Engineer: The target is a SnoaL-like domain-containing protein from unclassified Rhodospirillaceae, possibly just one domain of it: MVSAEQNRKIVEDAVAKWQLGNPEAFYQILDENVNWTVIGTTEVSGTYTSRQDFIDDAVRKIGKRIDGQVTPKIVDIITEGDRLVFRWDGSGKMADGTPYHNRYSWAMTFKDGKVVEGTAYLDTALVDRLMELPSG

The starting design is an 85-residue minibinder: SAKELMKQYKKLNNSMSSEEAKFGVKLYSENKEAIKKAVKNGDDGKFLAIVLQFIKDNAKSDEDTAAILKAALAIYLRQAALAAQ

Structure prediction before any mutation:
């Protein structure tokens, strides 16, 4: 059984590894069959029904338009039972050199130390602008 | 190769404990540009000097020193991989 305190530690540890240049460490906390929702009506918005689909159809598409990575700064982590809200500020550089600064609230439900459901709340207008850039 | 260095980096990063990762974030964030320059130029002595000064300033035990060294190796591998691309 994994406590709310342990779920917070899982997120904090994954974020530290991400901050060192390994965002994949964060994706590994998602269950293989996670239900992950990106809010809004952007090209990458919707509900993904597996970790791999989320990576392939959202993360990679965003990453092709970012120079380097989007790097997180934790704003807050709020826990209750198996639920956790991870609030973070993301900083990066778009492929055209424009700064990328987004603010996220990722509402997640944990089961046995993995995220089984999550919803990403963010500035979708910025994501629309990012997705207008040519990939690559 | 850049690919082999990145593979070694990811393996090492994935194996880090909470404390190793926290030291790594502090080491890199405080010394980012100097580290990038030292590794790009192949100046291993400068990189080592940065790490040794960080140990002097931050380690309170042999365990801290070991954690810092592991994190420093991960940072080095990533920067070397990026420089080799």
């Amino acid at each position: 059984m994994v406590s709310a305190e342990q779920n917070r530690k899982i997120v904090e540890d994954a974020v530290a590894k991400w901050q060192l240049g390994n965002p994949e460490a964060f994706y590994q906390i998602l269950d293989e069959n996670v239900n992950w929702t990106v809010i809004g009506t952007t090209e990458v918005s919707g509900t993904y029904t597996s970790r791999q689909d989320f990576i392939d159809d959202a993360v990679r598409k965003i990453g092709k338009r970012i120079d380097g990575q989007v790097t997180p700064k934790i704003v807050d982590i709020i826990t209750e039972g198996d639920r956790l809200v991870f609030r973070w500020d993301g900083s990066g550089k778009m492929a055209d050199g424009t700064p990328y600064h987004n603010r996220y609230s990722w509402a997640m439900t944990f089961k046995d130390g993995k995220v089984v459901e999550g919803t990403a709340y963010l500035d979708t207008a910025l994501v629309d602008r990012l997705m207008e850039l040519p990939s690559g | 190769s850049a690919k082999e260095l990145m593979k070694q980096y990811k393996k090492l990063n994935n194996s880090m404990s909470s404390e190793e990762a926290k030291f790594g974030v502090k080491l890199y964030s405080e010394n980012k540009e100097a580290i990038k320059k030292a590794v790009k130029n192949g100046d291993d002595g400068k990189f080592l000097a940065i790490v040794l000064q960080f140990i002097k300033d931050n380690a309170k035990s042999d365990e801290d020193t070991a954690a810092i060294l592991k994190a420093a190796l991960a940072i080095y591998l990533r920067q070397a991989a990026l420089a080799a691309q």

Where do they meet?

Analyst: The binder lies against a target helix bearing Lys9, Asp13, Ala16, Lys17 and Leu20, the following loop at Gly21 and Asn22, and Glu24 just beyond. All structures and binding changes here come from a model's predictions of each interface, not from measurements.

Engineer: Binder Val25, in helix 2, rests against target Ala16 and Leu20. What does Val25 to Ala do?

Analyst: It is predicted to impair binding severely, leaving no reliable placement on the target. Alanine is probably too short to cover that hydrophobic patch.

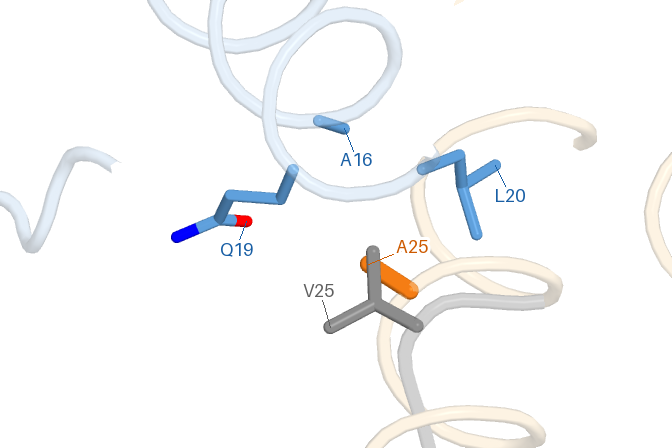
Val25 to Ala, with the old side chain gray, the new one orange, and target Ala16, Gln19 and Leu20 blue. The close-ups each come from a single predicted structure, whose polar contacts are dashed; the text follows the consensus of the predictions, so the two can differ.

Engineer: Binder Tyr9, in helix 1, hydrogen-bonds to the target's Leu20 backbone and lies against Gly21 and Asn22. Binder Ser18, in helix 2, hydrogen-bonds to target Lys9 and Asp13. What about Tyr9 to His with Ser18 to Glu?

Analyst: The pair is predicted to impair binding greatly, and the pose becomes uncertain. Glutamate might repel target Asp13, but either mutation could be responsible.

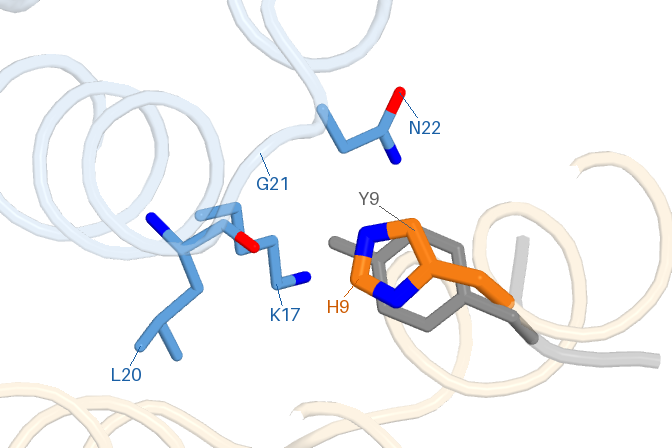
Tyr9 to His beside target Lys17, Leu20, Gly21 and Asn22.

Engineer: And Tyr9 to Leu alone, at that same target loop?

Analyst: That is predicted to impair binding. Leu9 finds no lasting contact, and the binder shifts. Its Met16 and Ser18 settle against target Leu20 and Asp13, but its Asn13 and Asn14 lose contacts with target Lys17 and Asn22, and its Glu19 nears the like-charged target Asp13. This rearrangement may explain the cost.

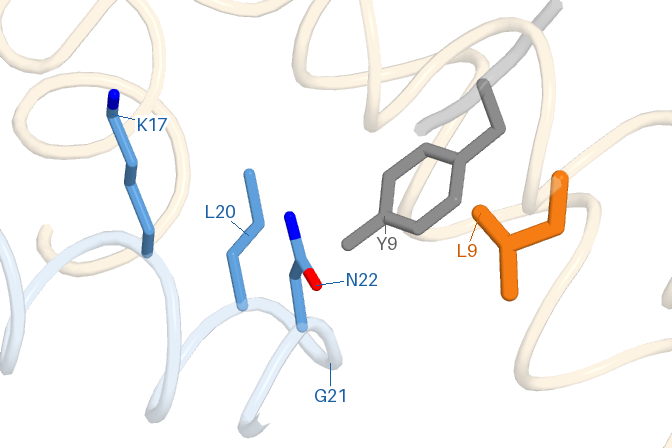
Tyr9 to Leu beside target Lys17, Leu20, Gly21 and Asn22.

Engineer: Binder Lys10, in helix 1, forms a salt bridge with target Glu24. Suppose Lys10 to Trp comes with Val25 to Glu, over target Ala16 and Leu20?

Analyst: This mutant is predicted to impair binding sharply, with no dependable pose. Removing the bridging charge and putting a charge on a hydrophobic patch are both plausible causes.

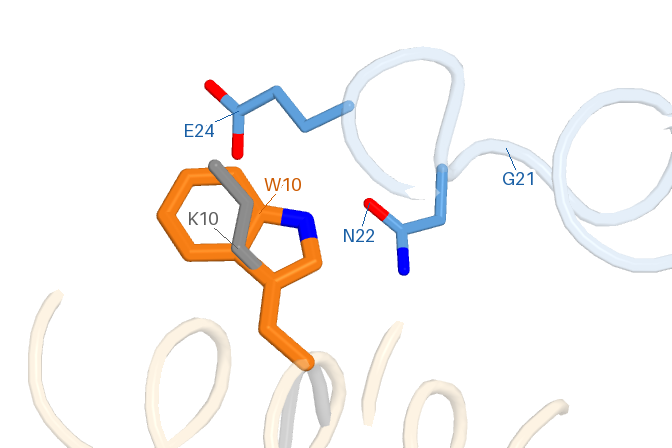
Lys10 to Trp, overlaid on the earlier pose, near target Gly21, Asn22 and Glu24.

Engineer: Met16, in a binder loop, hydrogen-bonds through its backbone to target Lys17. How does Met16 to Lys fare?

Analyst: It is predicted to impair binding heavily, and no clear complex emerges. A positive charge may sit poorly beside target Lys17.

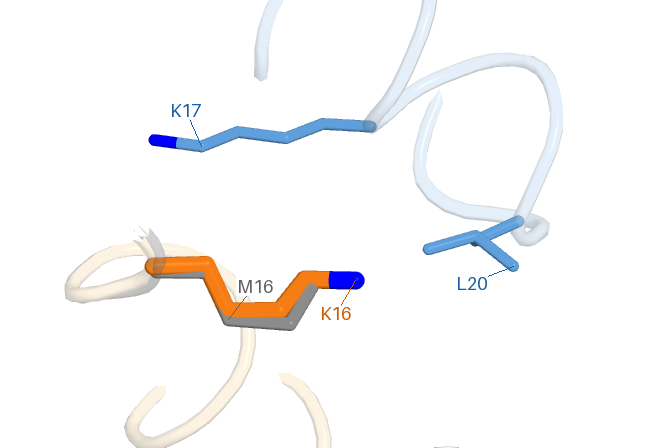
Met16 to Lys, overlaid on the earlier pose, near target Lys17 and Leu20.

Engineer: Binder Lys11, in helix 1, has no regular target contact, and Tyr28, in helix 2, grazes target Leu20. What of Lys11 to Glu with Tyr28 to Leu?

Analyst: Together they are predicted to improve binding, and both enter the running best. Binder Leu28 and Met16 now press against target Leu20, while binder Glu11 stays out of contact. Better hydrophobic packing is a likely reason, though neither mutation is tested alone.

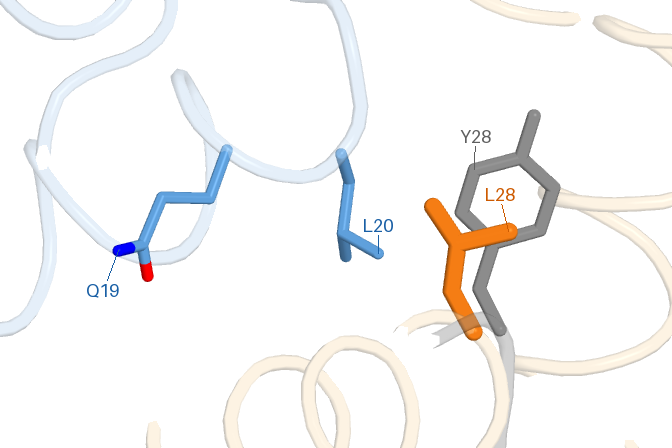
Tyr28 to Leu beside target Gln19 and Leu20.

Engineer: Binder Asn13, in helix 1, touches target Lys17 and Asn22, hydrogen-bonding to Asn22 and the Lys17 backbone. Binder Arg78, in helix 4, leans on target Gly21. What follows from Asn13 to Ile with Arg78 to Tyr?

Analyst: They are predicted to impair binding greatly, leaving the placement unresolved. Isoleucine's side chain cannot hydrogen-bond, which may matter, but the tyrosine could also fit badly.

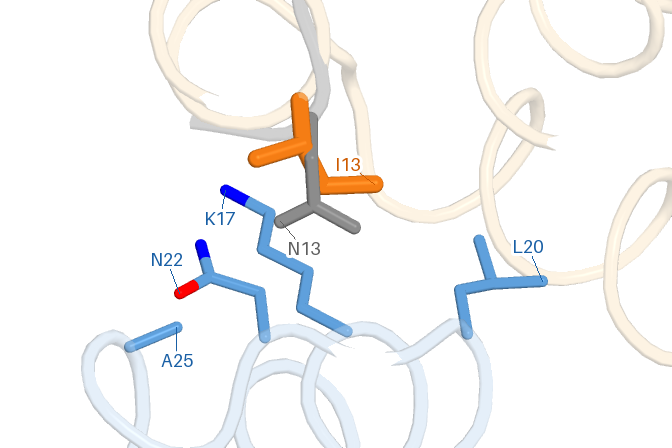
Asn13 to Ile among target Lys17, Leu20, Asn22 and Ala25.

Engineer: Binder Met16 now contacts target Lys17 and Leu20, and binder Val25 meets target Ala16, Gln19 and Leu20. What about Met16 to Trp with Val25 to His?

Analyst: This combination is predicted to impair binding severely. No trustworthy pose remains, perhaps because one or both rings crowd target Leu20.

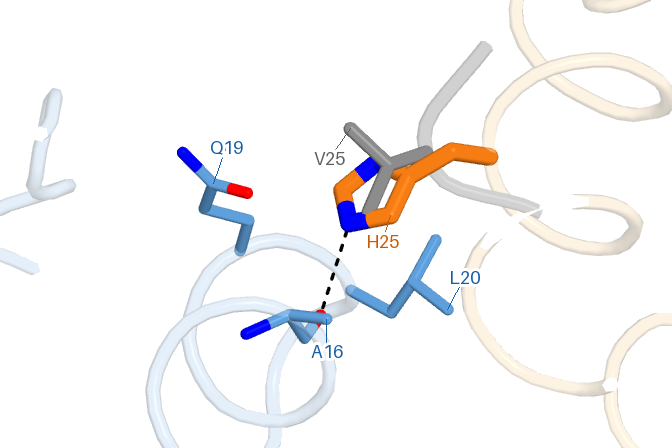
Val25 to His beside target Ala16, Gln19 and Leu20.

Engineer: Take Met16 to Leu at that same loop position, with Tyr76 to Phe in helix 4, where the tyrosine has no stable target contact.

Analyst: The mutant is predicted to improve binding and becomes the running best. Binder Leu16 keeps the backbone bond to target Lys17, Phe76 stays off the target, and binder Ser18 loses its bond to target Lys9. These contacts do not explain the gain.

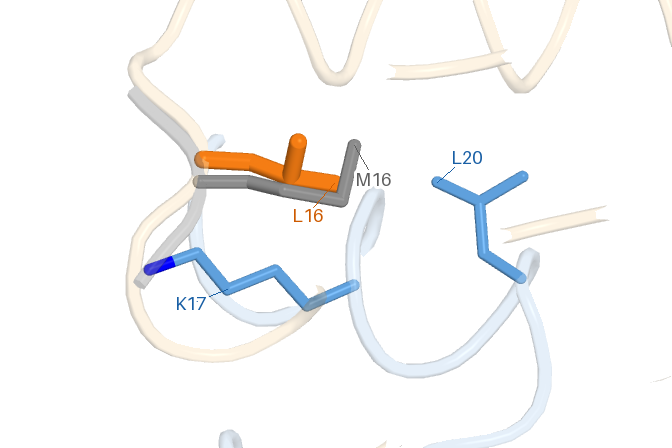
Met16 to Leu beside target Lys17 and Leu20.

Engineer: Binder Ser18 still bonds to target Asp13, and binder Gly24, in helix 2, brushes target Leu20. What do Ser18 to Ala and Gly24 to Ala do?

Analyst: They are predicted to impair binding strongly, with no settled pose. The missing hydroxyl could be the cause, as could an added methyl group where space is tight.

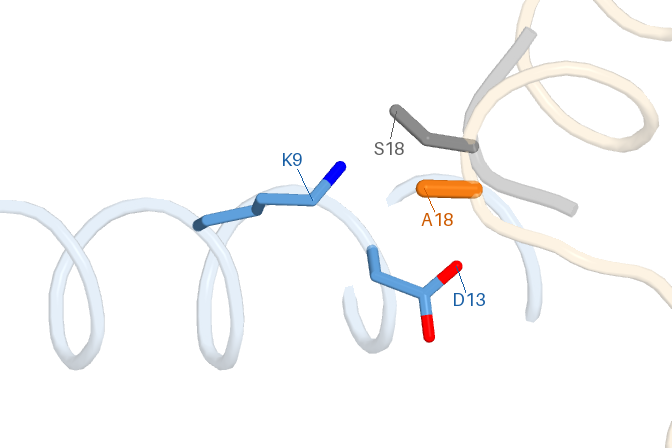
Ser18 to Ala beside target Lys9 and Asp13.

Engineer: Binder Ala21, in helix 2, only skims target Ala16 and Leu20. And Ala21 to Leu?

Analyst: It is predicted to improve binding and joins the running best. Leu21 lies across target Asp13, Ala16 and Lys17. Binder Ser18 regains its bond to target Lys9, while binder Leu16 loses its backbone bond to target Lys17. Leucine probably fills spare room, covering the alanine and the carbon portions of its charged neighbours.

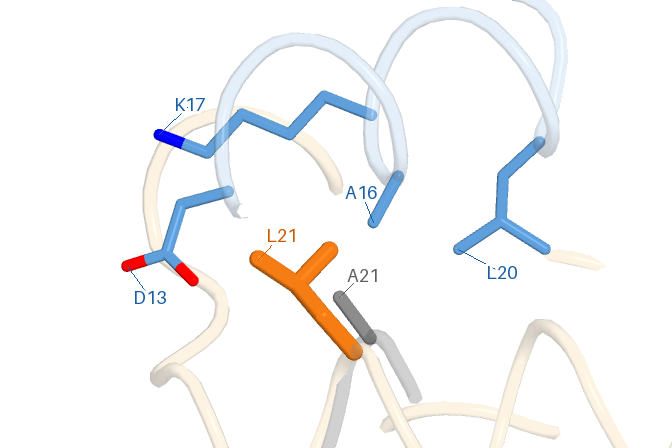
Ala21 to Leu among target Asp13, Ala16, Lys17 and Leu20.

Engineer: With binder Ser18 and Leu21 making those contacts, what about Ser18 to Arg plus Leu21 to Met?

Analyst: That is predicted to impair binding greatly. Arg18 forms salt bridges with target Glu12 and Asp13, and Met21 keeps leucine's partners, but binder Asn13 loses its bond to the target's Lys17 backbone. The longer side chains may disturb the fit more than salt bridges can repay.

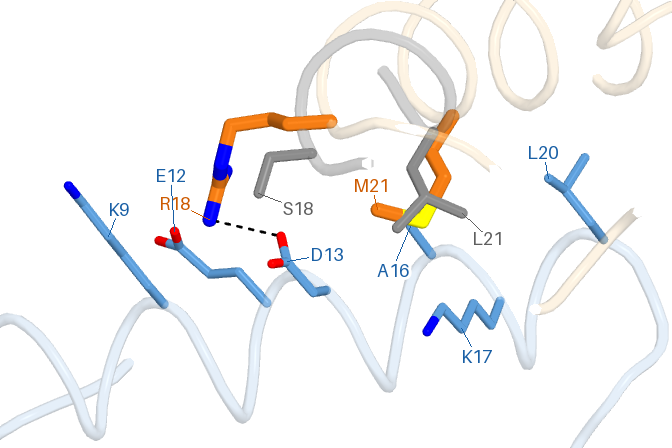
Leu21 to Met and Ser18 to Arg near target Lys9, Glu12, Asp13, Ala16 and Lys17.

Engineer: Binder Ile75, in helix 4, sits against target Leu20. Does Ile75 to Val matter?

Analyst: It is predicted to leave binding about the same, so the running best keeps isoleucine. Valine hardly reaches target Leu20, suggesting that close contact from this position adds little.

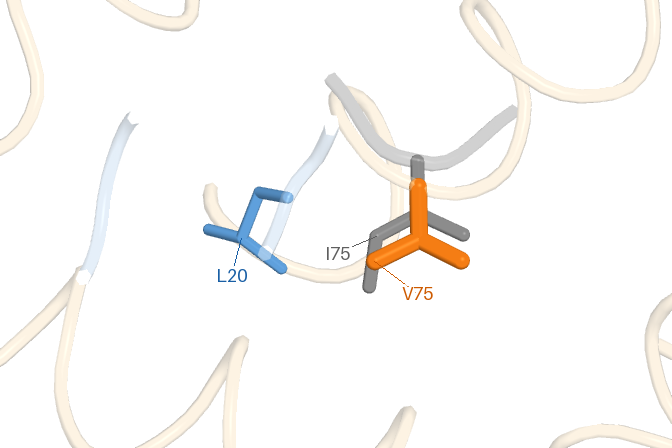
Ile75 to Val beside target Leu20.

Engineer: Binder Asn13 bonds to target Lys17 and Asn22, and binder Leu21 covers target Asp13, Ala16 and Lys17. How about Asn13 to Trp with Leu21 to Arg?

Analyst: The pair is predicted to impair binding severely, and the binder finds no convincing position. Lost hydrogen bonds, added bulk or a positive charge near target Lys17 could each contribute.

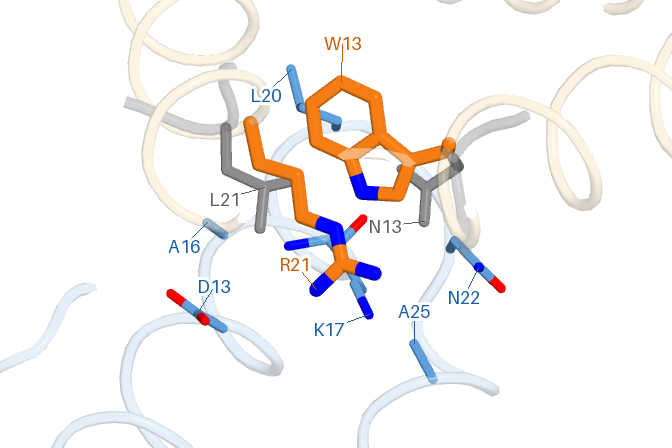
Asn13 to Trp and Leu21 to Arg, overlaid on the earlier pose, near target Asp13, Ala16, Lys17 and Asn22.

Engineer: What does Val25 to Tyr do, where valine meets target Ala16, Gln19 and Leu20?

Analyst: It is predicted to impair binding sharply. Tyr25 retains only target Gln19, and binder Ile75 also loses target Leu20. The ring seems too large for a spot that suits valine.

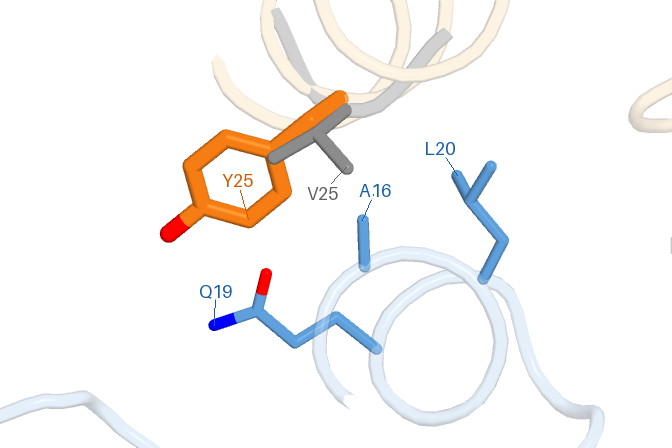
Val25 to Tyr beside target Ala16, Gln19 and Leu20.

Engineer: Binder Lys10 now just grazes target Asn22 and Glu24, while binder Ser18 bonds to target Lys9 and Asp13. What about Lys10 to Gln with Ser18 to Trp?

Analyst: These are predicted to impair binding heavily. Gln10 has no persistent contact, Trp18 rests on target Glu12 and Asp13 without serine's hydrogen bonds, and binder Leu21 loses target Asp13. The ring may wedge the helices apart, though its effect is not isolated.

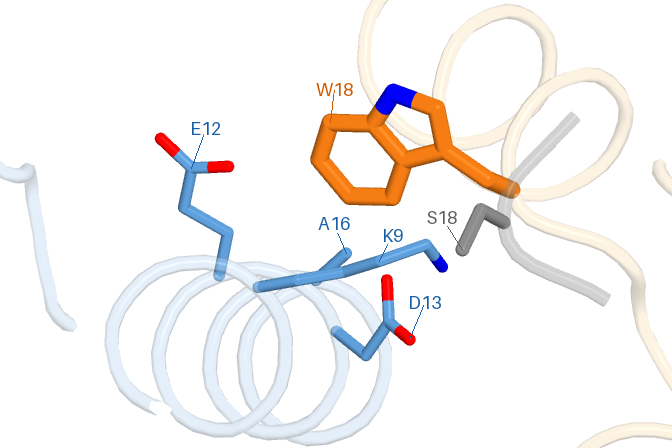
Ser18 to Trp beside target Lys9, Glu12, Asp13 and Ala16.

Engineer: And Leu21 to Gln alone, where leucine spans target Asp13, Ala16 and Lys17?

Analyst: It is predicted to impair binding greatly, with no reliable pose. A polar amide probably cannot replace leucine's hydrophobic packing, despite the nearby charges.

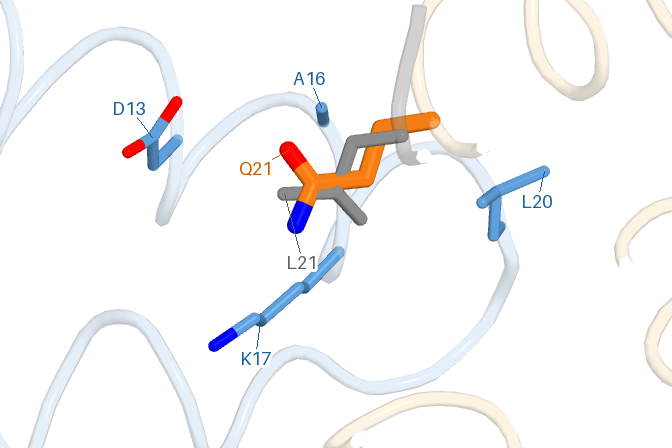
Leu21 to Gln among target Asp13, Ala16, Lys17 and Leu20.

Engineer: Binder Tyr9 now hydrogen-bonds to the backbone of target Leu20, Gly21 and Asn22, and lies against the latter two. What does Tyr9 to Asn do?

Analyst: Binding is predicted to stay about level, and the running best keeps tyrosine. Asn9 only brushes target Leu20 and Gly21. The contacts do not explain why this is tolerated when leucine is not, though polarity or the intervening mutations may help.

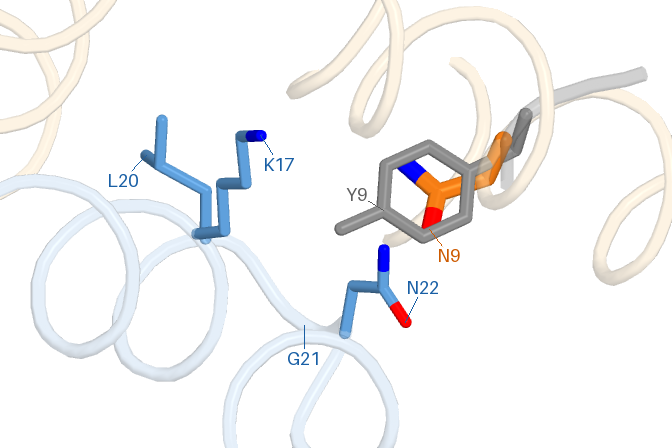
Tyr9 to Asn beside target Lys17, Leu20, Gly21 and Asn22.

Engineer: Which design is best overall?

Analyst: The one carrying Lys11 to Glu, Met16 to Leu, Ala21 to Leu, Tyr28 to Leu and Tyr76 to Phe. It has a confidently modelled interface and is predicted to bind far better than the start: SAKELMKQYKELNNSLSSEELKFGVKLLSENKEAIKKAVKNGDDGKFLAIVLQFIKDNAKSDEDTAAILKAALAIFLRQAALAAQ

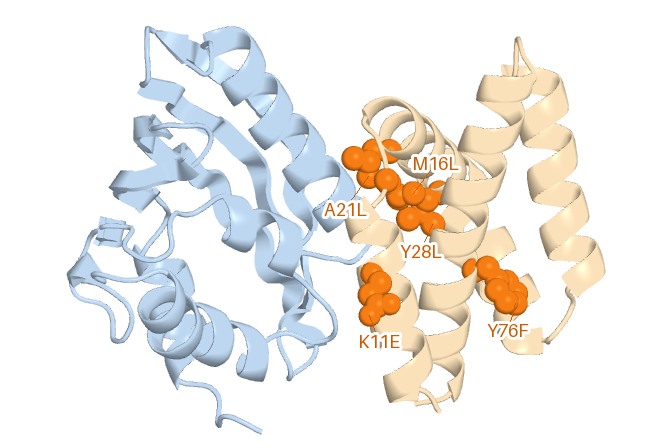
The final complex, with the target pale blue, the binder pale orange and the changed side chains as orange spheres.

Engineer: So what does this target want from a binder?

Analyst: The predictions favor an aliphatic face over target Ala16 and Leu20, with leucine at binder position 21 and valine at 25 as the clearest preferences. Leucines at 16 and 28 also fit, though their support comes from paired mutations.

Around that face, they favor keeping compact hydrogen-bonding residues: binder Ser18 at target Lys9 and Asp13, and binder Asn13 and Asn14 at target Lys17 and Asn22. This is less certain, since Ser18 and Asn13 change only alongside other residues and Asn14 never changes. Binder Tyr9 and Arg78 cover the target loop and binder Ile75 reaches target Leu20, with asparagine tolerated at 9 and valine at 75.

They disfavor alanine or tyrosine at binder position 25, glutamine at 21, lysine at 16 and leucine at 9, and they suggest caution with bulk or charge at 13 and 18.